# Mutational analysis of a minibinder against a cyclin-T1-like protein

The target is a cyclin-T1-like protein from Microplitis mediator, and the sequence used may represent a single domain. Its binding site consists of helical surfaces and adjoining loops. The binder is a helical minibinder of 64 residues.

Target sequence: MAQKWYFNKEELKNSPSSKDGISAEKELDHKQQAAYLITDLGKRLKLSEVCVYTAIVYMHRFFIHHSLAKIHRYEIATAAIFLAAKVEEEPQKSQAVISALHVCLNKYEVHQLDTTFAENQEKVKALTSNEQLLLATLGF

Starting binder sequence: SEERRKEIEEGKETLRELGEKVRKAPDPDKYEEDMKALEEIIEANEFDEKEADILFRKLMKLLQ

A model of the two together, with the target as the first chain:
Amino acid sequence: MAQKWYFNKEELKNSPSSKDGISAEKELDHKQQAAYLITDLGKRLKLSEVCVYTAIVYMHRFFIHHSLAKIHRYEIATAAIFLAAKVEEEPQKSQAVISALHVCLNKYEVHQLDTTFAENQEKVKALTSNEQLLLATLGF
Amino acid sequence: SEERRKEIEEGKETLRELGEKVRKAPDPDKYEEDMKALEEIIEANEFDEKEADILFRKLMKLLQ
Repeated sequence: MAQKWYFNKEELKNSPSSKDGISAEKELDHKQQAAYLITDLGKRLKLSEVCVYTAIVYMHRFFIHHSLAKIHRYEIATAAIFLAAKVEEEPQKSQAVISALHVCLNKYEVHQLDTTFAENQEKVKALTSNEQLLLATLGF
Repeated sequence: SEERRKEIEEGKETLRELGEKVRKAPDPDKYEEDMKALEEIIEANEFDEKEADILFRKLMKLLQ
């Protein structure tokens, strides 16, 4: 069955994000930003279009059950492409994904931020943790 | 502890991936001293996070 990744405003009314005070408009905007990051990560990692779409579906399904106020959309976007790559038999090393993330985030900012080794390692650790949460949420 | 050992191995894998990117960059001989330092950090009996940070930040700037 094809997985939907769009929502109307009625479906967002009772989401975990709305219960945390995030408007339906902001919820849709944040999910779009996450989808754009997934696409950008996929391009940089040279992943297939199928892998990118799978990851976007995973992200949307995740936020049916979790609030955008409790876990950052970019952390889940990153975990989603990491997991989707494994599922589609195009696996990526954790650091390769995090390095691609740094490049994408630096593009989005007007100024570049230096990333320390400690900050990088926290993102690698968070990627592993968020992948486990994603697996549990999606029922794998 | 098992958690500390996993963190150190993750750190070494981060540095290995960075080294692979440097080897594929234009003019990799330019970074020969840095690559030697990277390998020494990875192979050392104790993982020196301060030396890892110095080298990580240097190489990340060069690869941007």

In the starting complex, binder helix 1 runs past target K93, Q95, A96, Q121 and K125, while helix 3 meets target D114, T116 and N120. Both helices contact target F117. All structures here are computed, so every effect on binding is a prediction and not a measurement. Each mutant is made from, and compared with, the parent sequence, meaning the best design up to that point.

## 1. E7→K

With E7→K introduced, the predicted affinity of the binder for the target falls sharply. E7, in helix 1, forms a salt bridge with target K125, whereas the mutant has no reliable bound arrangement. Lysine probably turns an attraction into a repulsion between positive charges. E7 is kept.

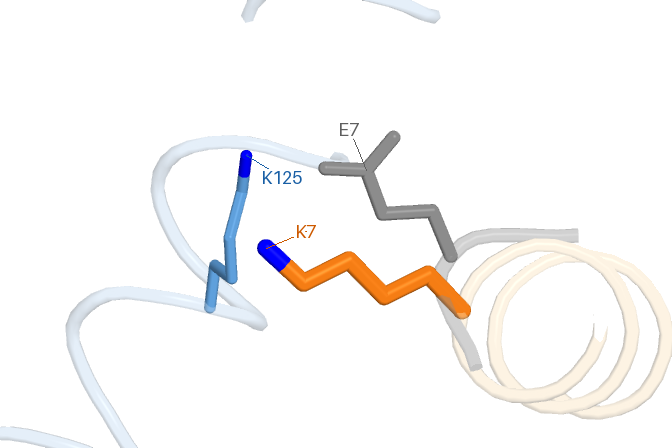
E7→K is overlaid on the parent pose, with the old side chain in gray, the new one in orange and target K125 in blue. Throughout, dashed lines are the polar contacts of just the one model drawn; some don't hold up in repeat predictions, and the text doesn't count them.

## 2. Q64→S

For the Q64→S mutant, we expect weaker binding than for the parent sequence. Q64, the binder's last residue, only grazes target N106 and Q112, yet with the shorter serine the binder's placement becomes uncertain. Such marginal contacts do not readily explain the loss. The parent sequence stands.

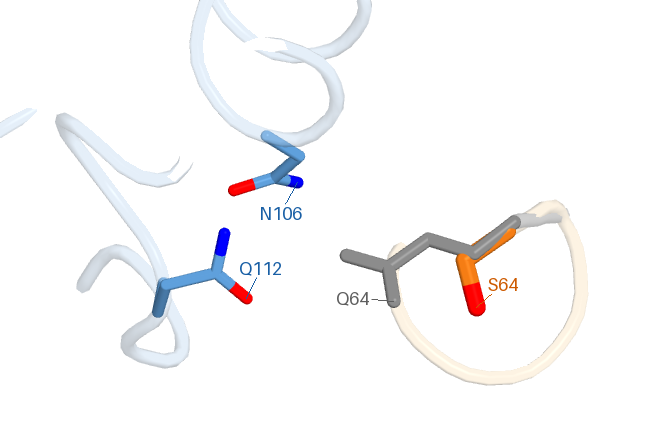
Q64→S is shown beside target N106 and Q112.

## 3. D53→T

The binder bearing D53→T is predicted to underperform the parent sequence by a wide margin. D53, in helix 3, rests against target F117 and hydrogen-bonds to its backbone. The mutant yields no dependable complex, possibly because neutral, branched threonine cannot reproduce the carboxylate's hydrogen bond. D53 is retained.

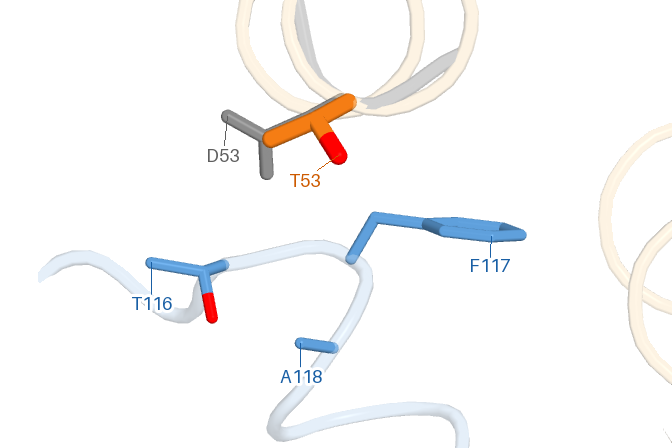
D53→T is overlaid on the parent pose near target T116, F117 and A118.

## 4. T14→R

The binder bearing T14→R is expected to stick to the target far less well than the parent sequence. T14, in helix 1, nestles among target Q95, F117 and Q121 and hydrogen-bonds to both glutamines. Arginine is probably too large for this space, and no clear binding mode emerges. T14 stays.

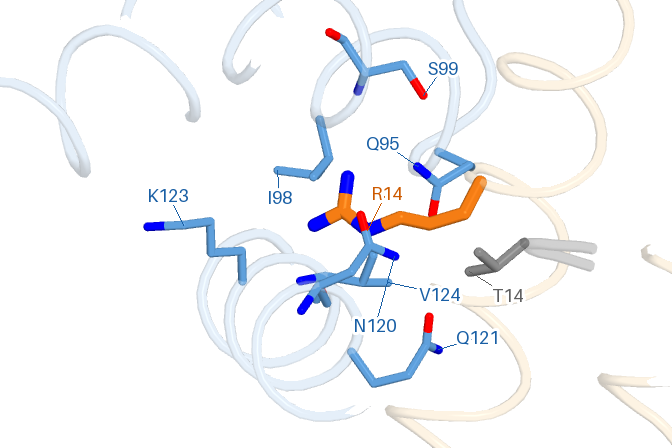
T14→R is overlaid on the parent pose among target residues including Q95, S99, N120 and Q121.

## 5. E17→R, K21→Q and A52→Y

With E17→R, K21→Q and A52→Y introduced, the computed affinity drops steeply. In helix 1 of the parent, E17 lies against target Q95 and A96, and K21 skims target S99. In helix 3, A52 contacts target F117. The mutant cannot be placed with confidence. Tyrosine might crowd F117, or arginine might repel target K93, but the effects cannot be separated. None of the mutations is kept.

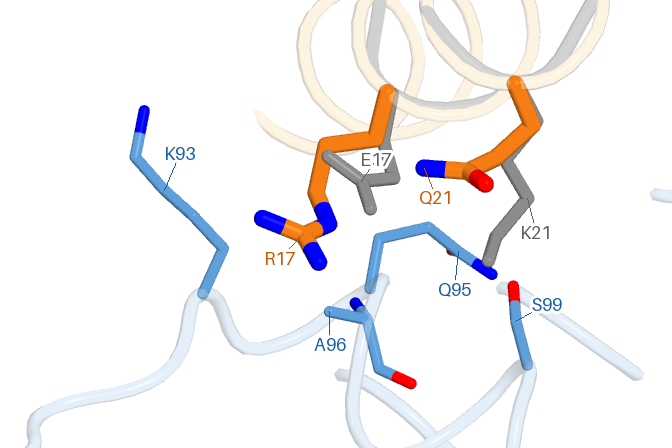
E17→R and K21→Q are overlaid on the parent pose near target K93, Q95, A96 and S99.

## 6. E13→F

For the E13→F mutant, we expect much weaker binding than for the parent sequence. E13, in helix 1, forms a salt bridge with target K93. Phenylalanine removes the charge and adds a bulky ring, and either change could account for the poorly defined complex. The mutation is dropped.

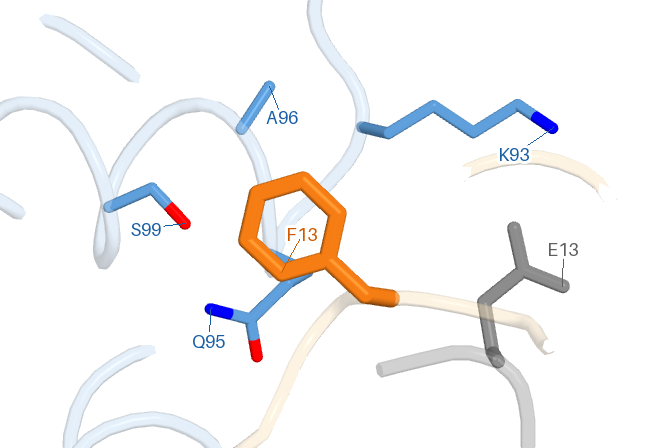
E13→F is overlaid on the parent pose near target K93, Q95, A96 and S99.

## 7. E13→L

The binder bearing E13→L is predicted to fall far short of the parent sequence. Leucine is smaller than phenylalanine but equally unable to pair with target K93, and again no reliable complex results. Together, the two mutants suggest that losing the charge matters more than adding a ring. E13 remains.

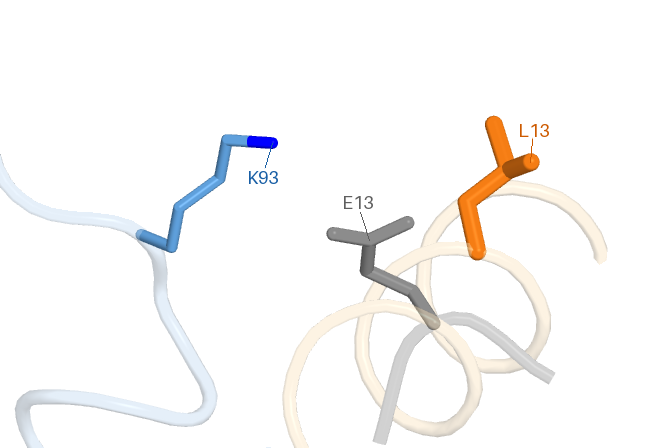
E13→L is overlaid on the parent pose beside target K93.

## 8. R57→A

The binder bearing R57→A is modelled as holding the target much more weakly than the parent sequence does. R57, in helix 3, forms a salt bridge with target D114 and lies along target T116. Alanine has neither the charge nor the reach for this loop, which may be why the mutant has no well-defined position. R57 is kept.

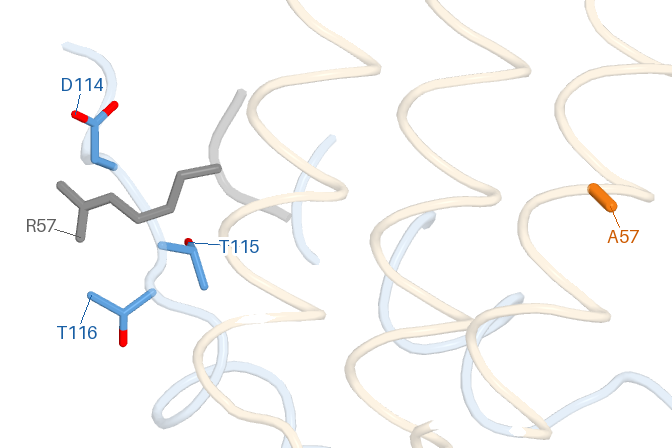
R57→A is overlaid on the parent pose near target D114, T115 and T116.

## 9. E17→Q, E20→D and Q64→S

With E17→Q, E20→D and Q64→S introduced, the predicted affinity rises. Where E17 lies against target Q95 and A96, Q17 contacts K93 and Q95 and hydrogen-bonds to the Q95 backbone. Position 20, in helix 1, has no persistent target contact before or after, and S64 has none either. Elsewhere, binder L18 now meets target Q95, and binder M60 meets target S99.

Q17 is a plausible contributor, since an amide can donate hydrogen bonds that a carboxylate cannot, but this mutant does not isolate it. All three mutations enter the parent sequence, including Q64→S, which is unfavorable alone in mutant 2.

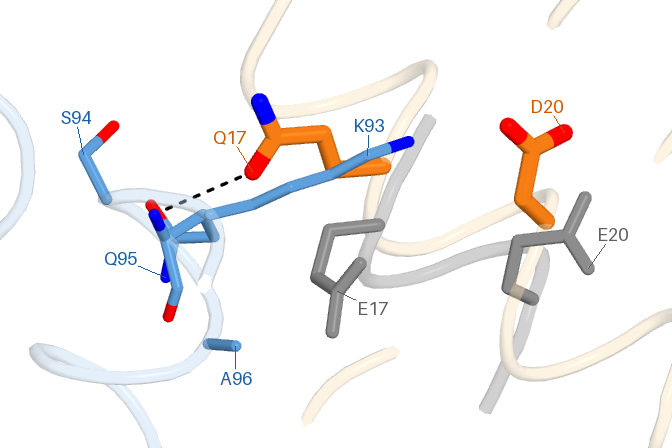
E17→Q and E20→D are shown with target K93, S94, Q95 and A96.

## 10. I54→K

For the I54→K mutant, we expect stronger binding than for the parent sequence. Neither residue at this helix 3 position makes lasting contact with the target, so the contacts do not explain the gain. An indirect effect on the binder's fold or charge is possible. K54 is carried forward.

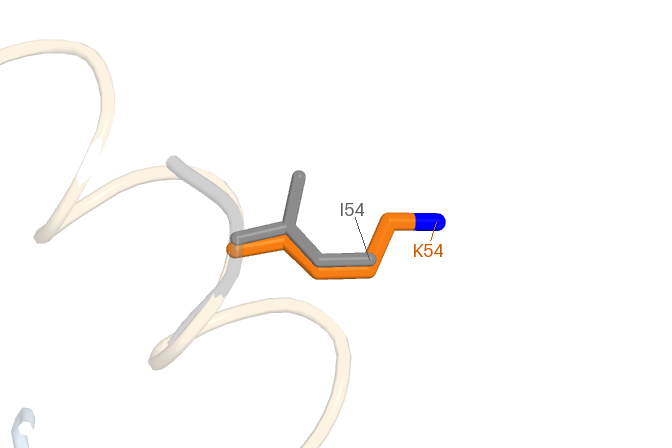
I54→K is shown with no target residue close enough to be drawn.

## 11. Q17→E

The binder bearing Q17→E is predicted to perform far worse than the parent sequence. In the parent, Q17 contacts target K93 and Q95 and hydrogen-bonds to S94 and the Q95 backbone. Glutamate still touches Q95 and gains a salt bridge with K93, but loses those hydrogen bonds. Binder L18 also leaves Q95, while binder E49 reaches target F117.

This reversal isolates position 17 and suggests that the amide's hydrogen bonds are worth more here than a charge pair. Q17 is retained.

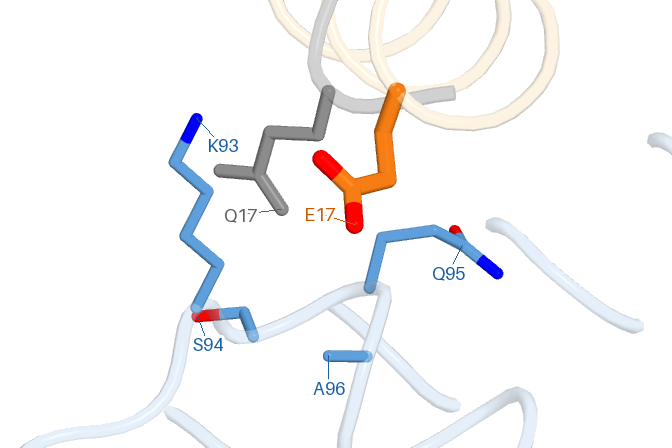
Q17→E is shown with target K93, S94, Q95 and A96.

## 12. E3→I, G11→M and D53→G

The binder bearing E3→I, G11→M and D53→G is expected to stick far less well than the parent sequence. In helix 1 of the parent, E3 only brushes target K125, as G11 does target F117 and Q121. The mutant gives no trustworthy complex. Glycine at 53 cannot make the side-chain hydrogen bond to the F117 backbone and may loosen helix 3. That would agree with mutant 3, although the other mutations could also contribute. All three are discarded.

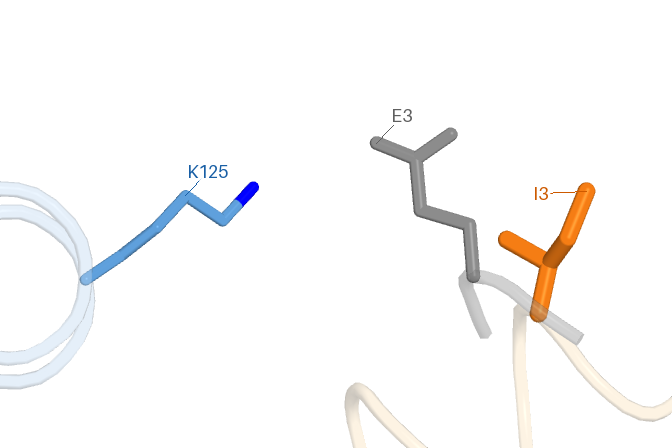
E3→I is overlaid on the parent pose beside target K125.

## 13. K21→E

With K21→E introduced, the computed affinity increases. K21 has no stable target contact in the parent, whereas E21 sits against target A96 and hydrogen-bonds to its backbone and to S99. Binder L63 also gains a backbone hydrogen bond to target R44. Binder L18, A52 and F56 lose contact with target Q95, F117 and T115, respectively, but the new interactions appear to outweigh these losses. E21 joins the parent sequence.

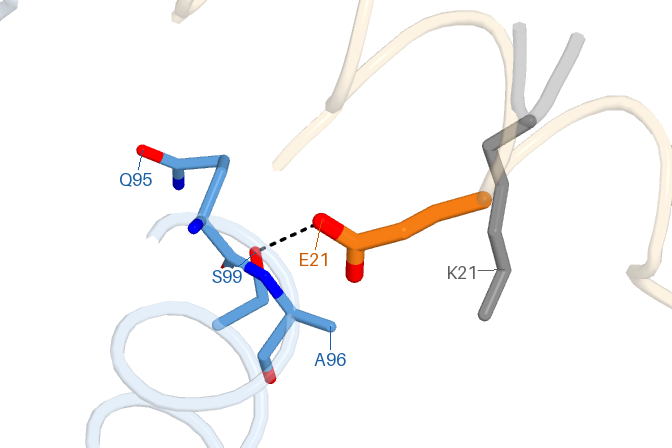
K21→E is shown with target Q95, A96 and S99.

## 14. E21→D

For the E21→D mutant, we expect weaker binding than for the parent sequence. Aspartate loses the hydrogen bonds to target A96 and S99 and scarcely reaches A96. It has the same charge as glutamate but is one methylene shorter, so negative charge alone seems insufficient here. The parent sequence is unchanged.

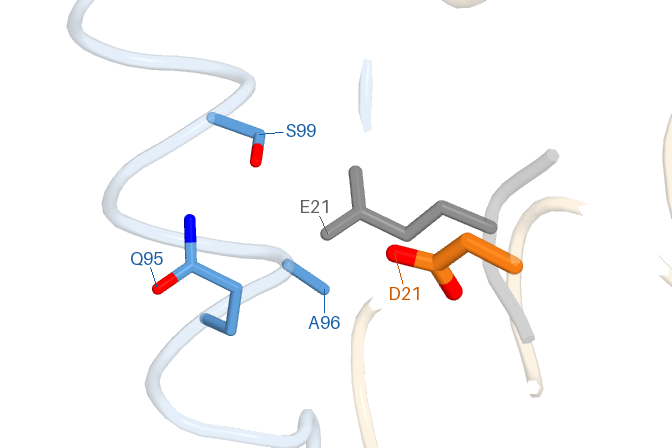
E21→D is shown with target Q95, A96 and S99.

## 15. F47→R

The binder bearing F47→R is predicted to underperform the parent sequence severely. F47, in a binder loop, lies against target F117, as do binder L15 and F56. Arginine probably disrupts this nonpolar cluster by replacing a ring with a charged group, and the bound arrangement becomes uncertain. F47 stays.

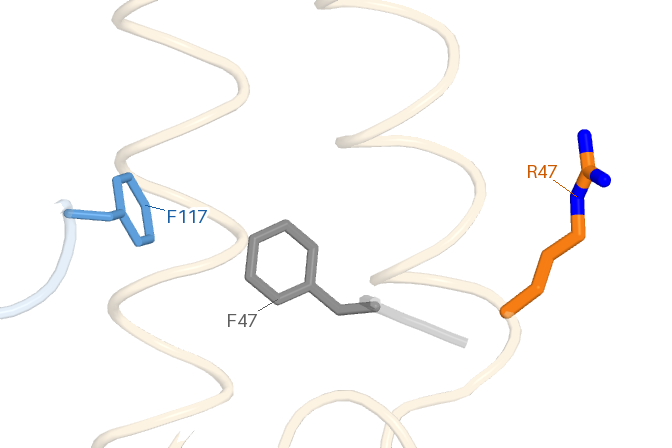
F47→R is overlaid on the parent pose beside target F117.

## 16. E21→V

The binder bearing E21→V is expected to stick to the target better than the parent sequence. Valine gives up glutamate's hydrogen bonds but stays against target A96, and binder Q17 gains a hydrogen bond to the target S94 backbone. Glutamate and valine both make close contact with A96, whereas lysine and aspartate do not, so that contact seems to matter most. A compact nonpolar side chain may suit alanine's methyl group without the cost of partly burying a charge. V21 is adopted.

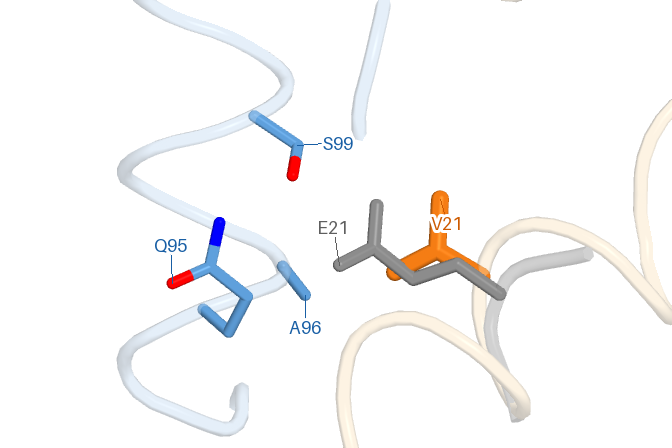
E21→V is shown with target Q95, A96 and S99.

## Final design

Mutant 16 is the best design overall and is predicted to bind far better than the starting binder. It carries E17→Q, E20→D, K21→V, I54→K and Q64→S.

Final binder sequence: SEERRKEIEEGKETLRQLGDVVRKAPDPDKYEEDMKALEEIIEANEFDEKEADKLFRKLMKLLS

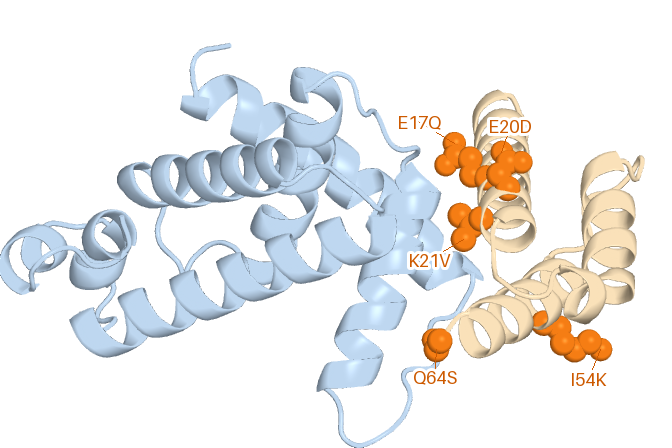
The whole final complex is shown with the target in pale blue, the binder in pale orange and side chains that differ from the start as orange spheres.

## What the target wants from a binder

The predictions favor a nonpolar enclosure for target F117, built from binder L15, F47 and F56. Small polar residues border it, with binder T14 hydrogen-bonding to target Q121 and binder D53 to the F117 backbone. Long, positive side chains at binder positions 57 and 61 pair with target D114.

Along helix 1, the favored residues are a neutral amide at 17, for the backbone of target S94 and Q95, and a compact nonpolar side chain at 21, against target A96. At the binder's C-terminal end, M60 contacts target S99 and H102, while the L63 backbone and S64 hydrogen-bond to target R44 and N106, respectively. No mutant shows a separate benefit from these contacts. Lysine is preferred to isoleucine at 54, away from the interface.

The predictions argue against arginine at 14 or 47, glutamate at 17, aspartate at 21, and the loss of D53 or R57. They also favor keeping glutamate at 7 and 13, although that evidence comes from the starting binder and neither salt bridge is among the final design's main contacts.